The target is a VOC domain-containing protein from a Chloroflexota bacterium.

Target sequence (possibly one domain of the protein): MFESLDYLYIPSHDVAADVEAFSALGARVVFAIDAMGTRVAMVESPGAVGAARLVLAGHLDGDRPIFVFRVDDLDAAARDLEGRGWRAGHGLEIPQGPVRTFETPGGKRVAIYELRRPGVIEGFEGRRDF

Starting minibinder: MKTKEELLEQLREDLVEVAEAGLEMSKEEFENKIADLLQEAKDQGLTKEEIKNQVFLAWFKAMIIIFGQ

All structures and binding outcomes here come from computational predictions of the interface, and none has been measured.

## Variant 1: K52R

The binder's K52, in helix 3, lies against the target's G123 and hydrogen-bonds to its backbone. What happens when it becomes arginine?

Prediction: The edit is predicted to be tolerated, so the starting design remains the current lead. R52 only grazes the target's G123 and F124, while the binder's I64 gains contact with the target's T38. The lost hydrogen bond apparently contributes little.

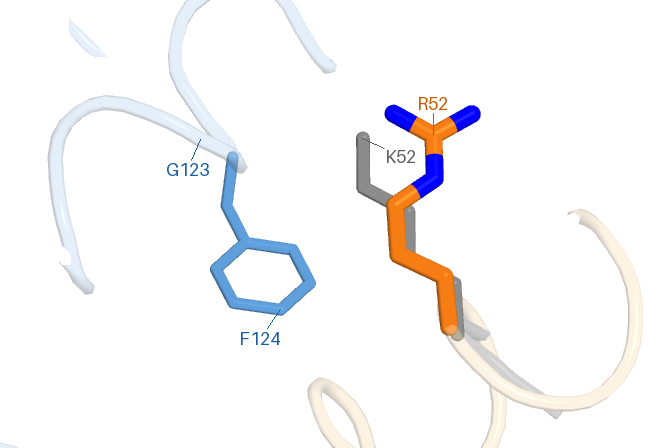
K52R near the target's G123 and F124, with the old side chain in gray, the new one in orange and target residues in blue. The close-ups each come from a single predicted structure, whose polar contacts are dashed; the description keeps to bonds found in a majority of the models.

## Variant 2: R12S+A19L

In the binder's helix 1, R12 brushes the target's M36, and A19 forms a backbone-to-backbone hydrogen bond with the target's E93. How does R12S+A19L fare?

Prediction: The pair is predicted to be severely damaging. The binder no longer has a reliable modelled placement on the target, so there are no new contacts to interpret, and neither edit can be singled out.

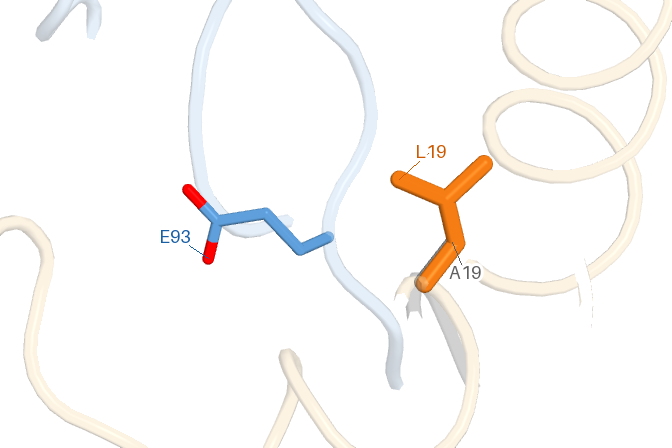
A19L beside the target's E93, with the variant overlaid on the current lead's pose.

## Variant 3: N53E

The binder's N53, in helix 3, hydrogen-bonds to R127 in a target loop. What does a negative charge do here?

Prediction: Glutamate is predicted to be advantageous, and this variant becomes the current lead. E53 forms a salt bridge with R127, and the binder's W59 gains contact with the target's F124. Charge pairing may help, but glutamate also suits a helix better than asparagine does, so the benefit need not come from the bridge.

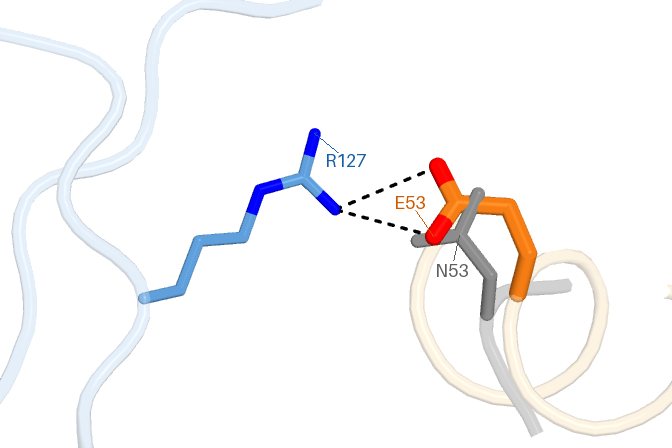
N53E and the target's R127.

## Variant 4: I66L

The binder's I66, late in helix 3, rests on the target's strand residues H90, G91, L92 and T101. Does its isomer leucine behave differently?

Prediction: Little changes, as the swap is predicted to be tolerated, and the current lead stays. L66 keeps those neighbors and adds the target's V99, while the binder's F67 loses the target's V68. Similar size and hydrophobicity probably make the two side chains interchangeable.

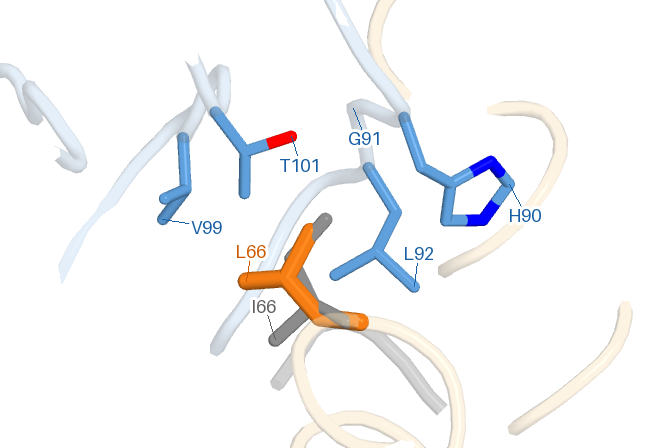
I66L with the target's H90, G91, L92, V99 and T101.

## Variant 5: M63P

The binder's M63 sits within helix 3 and touches Y9 on a target strand. What follows from putting proline there?

Prediction: A severely damaging effect is predicted, with no dependable docked arrangement. Proline lacks the backbone NH needed for helical hydrogen bonding, so it likely distorts the helix that carries most of the interface.

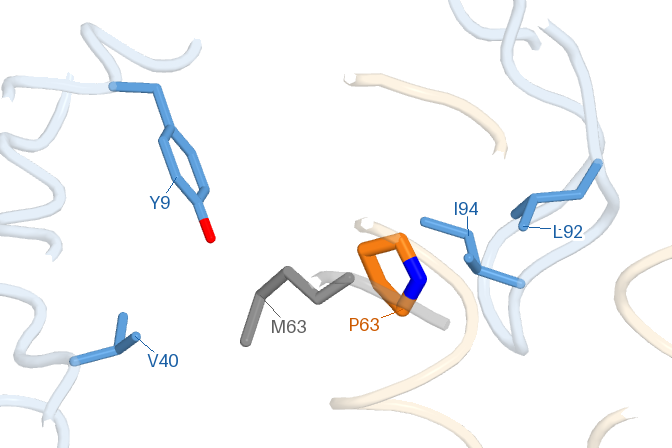
M63P overlaid on the current lead's pose, with the target's Y9, V40, L92 and I94.

## Variant 6: K61Y

The binder's K61, in helix 3, leans on M36 in a target loop. How does tyrosine compare?

Prediction: Tyrosine is predicted to be damaging. Y61 still meets M36, but the binder's W59 loses the target's F124. A rigid, uncharged ring may fit this spot less well than a flexible, charged chain, although the contacts do not establish why.

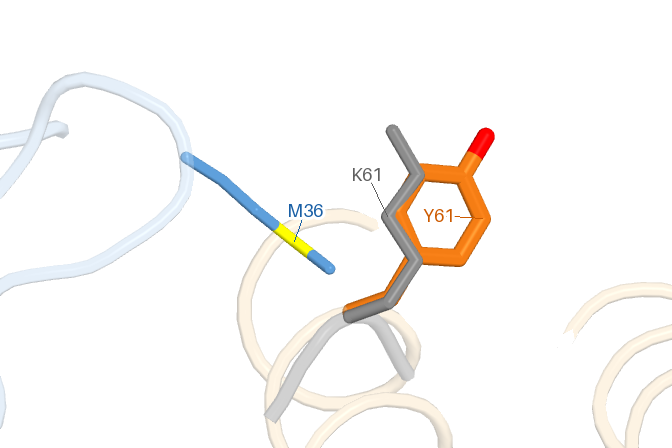
K61Y next to the target's M36.

## Variant 7: L57W

The binder's L57, also in helix 3, makes only glancing contact with the target's A35, M36 and R127. What is the effect of a much larger tryptophan?

Prediction: The edit is predicted to be damaging. W57 presses against all of these plus the target's I33, and the binder's W59 gains the target's Q96. However, the binder's E53 loses its salt bridge, and its E31 and F60 lose the target's R117 and T38, respectively. The bulky indole may win its contacts by displacing others.

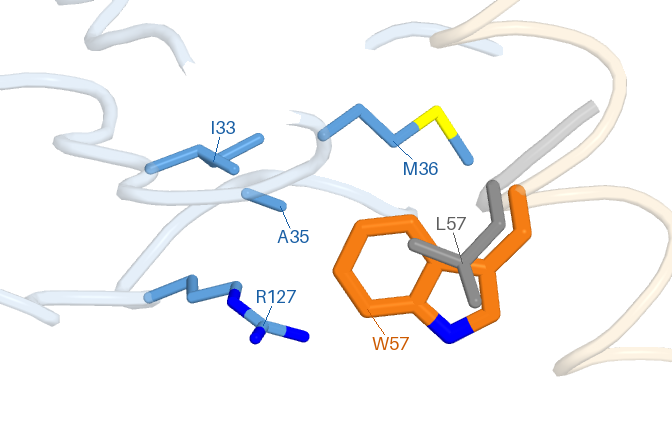
L57W among the target's I33, A35, M36 and R127.

## Variant 8: K61R

The binder's K61 still rests against the target's M36. What if it becomes arginine?

Prediction: This substitution is predicted to be tolerated and is not carried forward. R61 keeps the M36 contact. Set beside K61Y, the result suggests that a long, flexible, positive side chain suits the position better than an aromatic one.

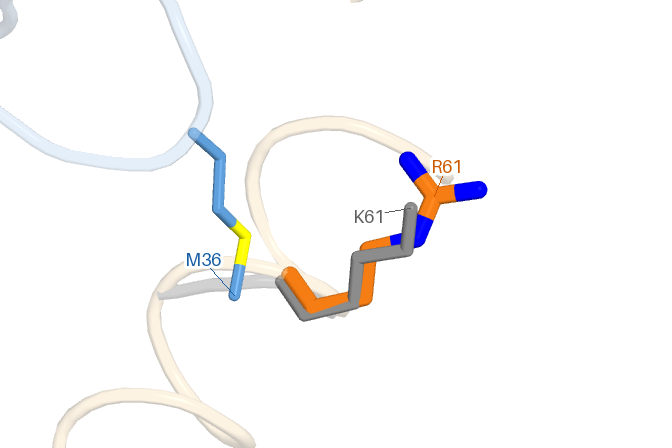
K61R next to the target's M36.

## Variant 9: F60W

From helix 3, the binder's F60 covers a largely nonpolar patch formed by the target's I33, A35, M36, T38 and V40. How does a larger ring do?

Prediction: The larger ring is predicted to be damaging. W60 retains M36 and V40 and reaches the target's H59, but gives up I33, A35 and T38. The binder's F67 also loses the target's V68. Tryptophan seems the wrong shape to settle where phenylalanine does.

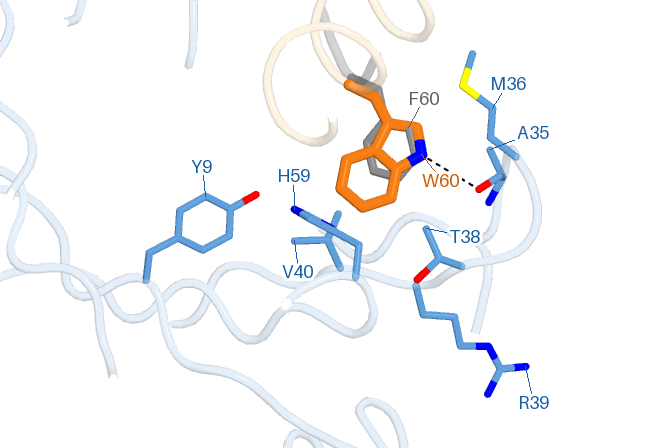
F60W with the target's Y9, A35, M36, T38, R39, V40 and H59.

## Variant 10: I66A

The binder's I66 lies across the target's H90, G91, L92 and T101. What does trimming it to alanine do?

Prediction: Trimming is predicted to be advantageous, and the current lead now carries N53E+I66A. A66 touches only L92. Elsewhere, the binder's W59 gains the target's E93 and R117, and its L57 settles against the target's M36, while its F30 and E31 lose R117, including the E31 salt bridge. A small, helix-favoring residue may let helix 3 seat itself better.

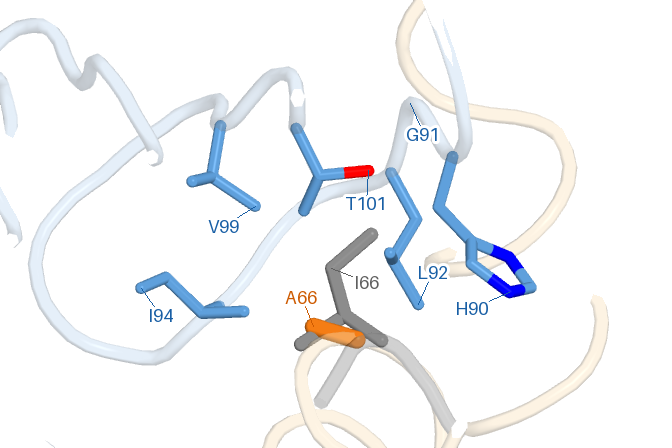
I66A with the target's H90, G91, L92, I94, V99 and T101.

## Variant 11: L57F

In the current lead, the binder's L57 sits against the target's M36. What comes of phenylalanine here?

Prediction: Phenylalanine is predicted to be tolerated, leaving the current lead in place. F57 adds the target's A35 and R127, and the binder's I64 gains M36, but the E53 salt bridge disappears. Since L57W also breaks that bridge, its penalty more likely reflects tryptophan's extra bulk, though the two are tested in different leads.

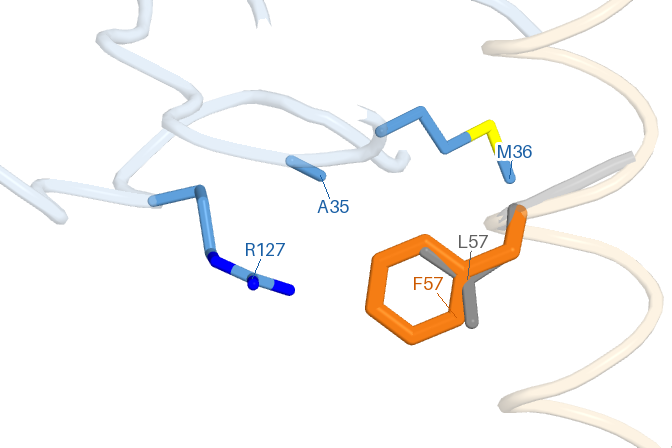
L57F with the target's A35, M36 and R127.

## Variant 12: F60L

The binder's F60 spans the target's I33, A35, M36, T38 and V40. How does a smaller hydrophobic residue perform?

Prediction: Leucine is predicted to be severely damaging. L60 keeps most of the patch but misses I33. Among other shifts, the binder's W59 loses the target's E93 and R117, and its M63 trades the target's F124 for Y9. Together with F60W, this suggests that the site needs phenylalanine's size and flat shape as well as hydrophobicity.

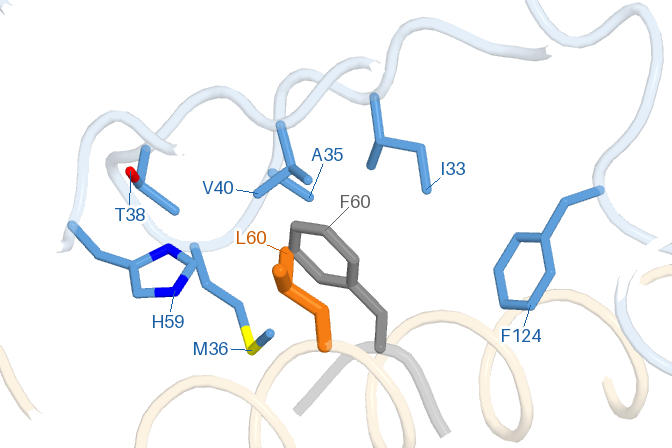
F60L with the target's I33, A35, M36, T38, V40, H59 and F124.

## Variant 13: F56H+I64Y

In the binder's helix 3, F56 nestles against the target's I33, F124 and R127, while I64 contacts the target's T38 and H59. What does F56H+I64Y do?

Prediction: Together the edits are predicted to be severely damaging. H56 keeps F124 and hydrogen-bonds to R127 and the target's G123 backbone, but leaves I33. Y64 keeps the same neighbors, and the binder's L57, W59 and M63 all lose contacts. New hydrogen bonds may be a poor exchange for nonpolar packing, though tyrosine's bulk could also be responsible.

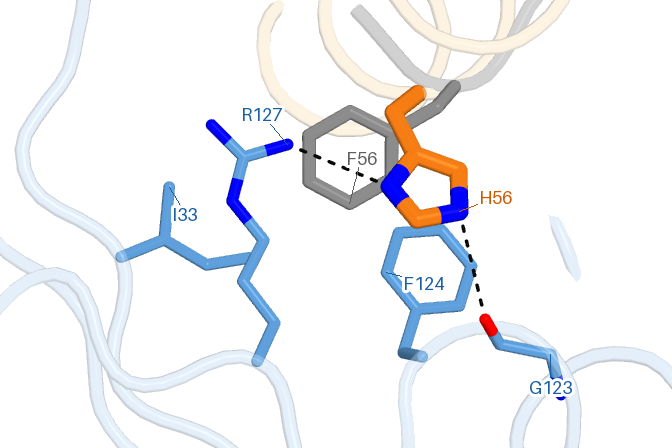
F56H with the target's I33, G123, F124 and R127.

## Variant 14: A19F+Q69E

The binder's A19 has a backbone hydrogen bond to the target's E93, and its C-terminal Q69 has one to the target's R109. How does A19F+Q69E turn out?

Prediction: The combination is predicted to be advantageous, and both edits join the current lead. F19 preserves the bond to E93. E69 loses its hydrogen bond and only skims the target's D61, H90 and R109. These contacts do not explain the gain, and neither edit is tested alone. Bulk at position 19 is evidently acceptable in this setting.

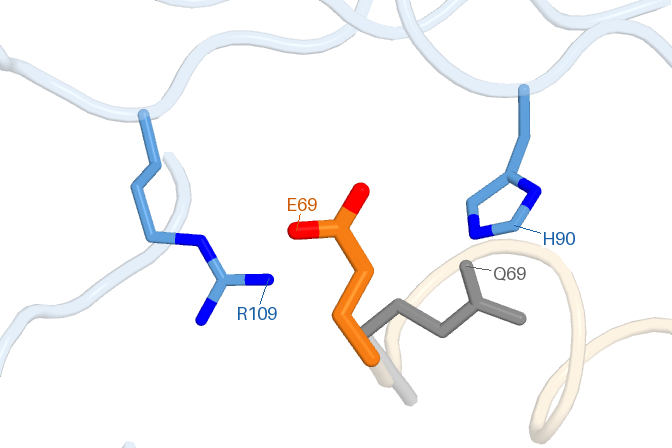
Q69E near the target's H90 and R109.

## Variant 15: F56P

The binder's F56 contacts the target's I33, F124 and R127. What is the result of proline at this position?

Prediction: The result is predicted to be severely damaging, and the modelled complex has no trustworthy geometry. Proline removes the aromatic ring and probably bends helix 3 as well, so the two effects cannot be separated.

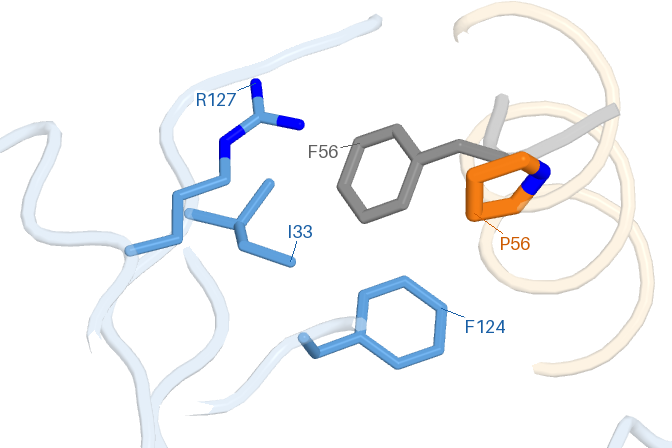
F56P overlaid on the current lead's pose, with the target's I33, F124 and R127.

## Variant 16: E20Y+M63S

The binder's E20, in helix 1, lightly touches the target's G91 and L92, while its M63 now rests on the target's P95 and F124. What happens with E20Y+M63S?

Prediction: This variant is predicted to be severely damaging. Y20 lies against L92, but S63 merely brushes the target's Y9, I94 and P95. The binder's R12, L23 and W59 also lose contacts. A small polar serine plausibly leaves a hydrophobic site unfilled, although E20Y may share the blame.

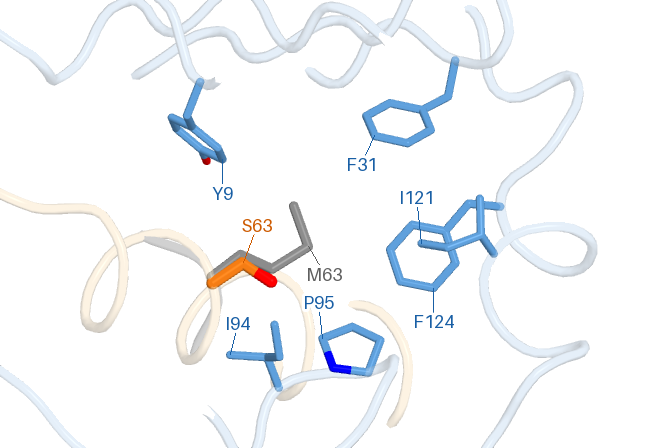
M63S with the target's Y9, F31, I94, P95, I121 and F124.

## Variant 17: E53A

The binder's E53 forms a salt bridge with the target's R127. What does replacing it with alanine do?

Prediction: Alanine is predicted to be tolerated, and the current lead keeps E53. A53 has no consistent target contact, while the binder's F60 gains the target's F124. The bridge therefore looks dispensable here. Alanine and glutamate both favor helices more than asparagine does, which could explain both results at this position.

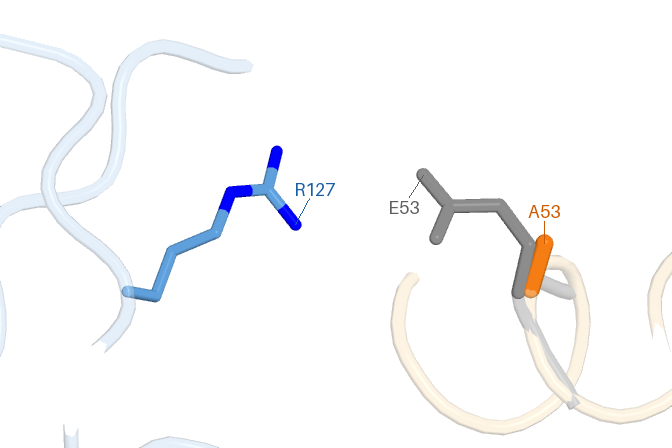
E53A and the target's R127.

## Variant 18: L23H+I65E

The binder's L23, in helix 1, contacts the target's G91, L92, E93, P98 and R100, and its I65, in helix 3, also touches L92. How does L23H+I65E fare?

Prediction: A severely damaging outcome is predicted. H23 stays by G91 and L92 and hydrogen-bonds to the G91 backbone, but loses its other partners. E65 leaves L92 and makes a backbone hydrogen bond with the target's H90. The binder's R12, W59 and M63 lose contacts too. Both edits put polar groups where nonpolar ones flank L92, a likely cost that cannot be divided between them.

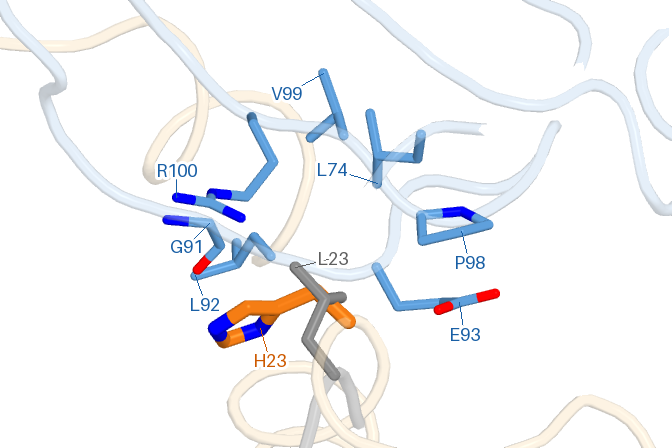
L23H with the target's L74, G91, L92, E93, P98, V99 and R100.

## The resulting design

The best design overall carries A19F+N53E+I66A+Q69E. It is predicted to be strongly advantageous relative to the start, and its interface is modelled with confidence.

Final sequence: MKTKEELLEQLREDLVEVFEAGLEMSKEEFENKIADLLQEAKDQGLTKEEIKEQVFLAWFKAMIIAFGE

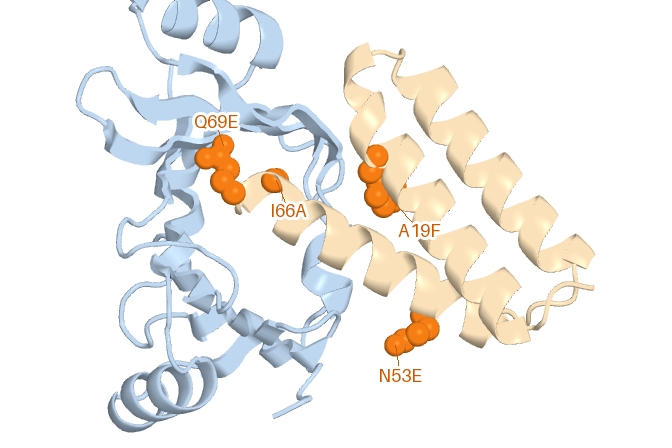
The whole final complex, with the target in pale blue, the binder in pale orange and side chains that differ from the start as orange spheres.

## What this target wants

The predictions favor an unbroken helix 3 with a hydrophobic face. The binder's F60, over the target's I33, A35, T38 and V40, has the clearest requirement, with phenylalanine preferred to both leucine and tryptophan. The binder's F56 and M63 flank the target's F124, and its L23 and I65 meet the target's L92. These appear to need nonpolar side chains, although polar replacements are tested only alongside other edits. The binder's W59 and F67 make broad contacts, including with the target's I94, but are never varied.

Elsewhere on the binder, the predictions favor alanine at 66, lysine or arginine at 61, leucine or phenylalanine at 57, and glutamate or alanine at 53. F19 and E69 are supported only as a pair. The changes to avoid are proline within helix 3, tryptophan at 57 or 60, leucine at 60, tyrosine at 61 and, probably, trading hydrophobic packing for hydrogen bonds. Against this target, a side chain that touches more residues does not necessarily improve predicted binding.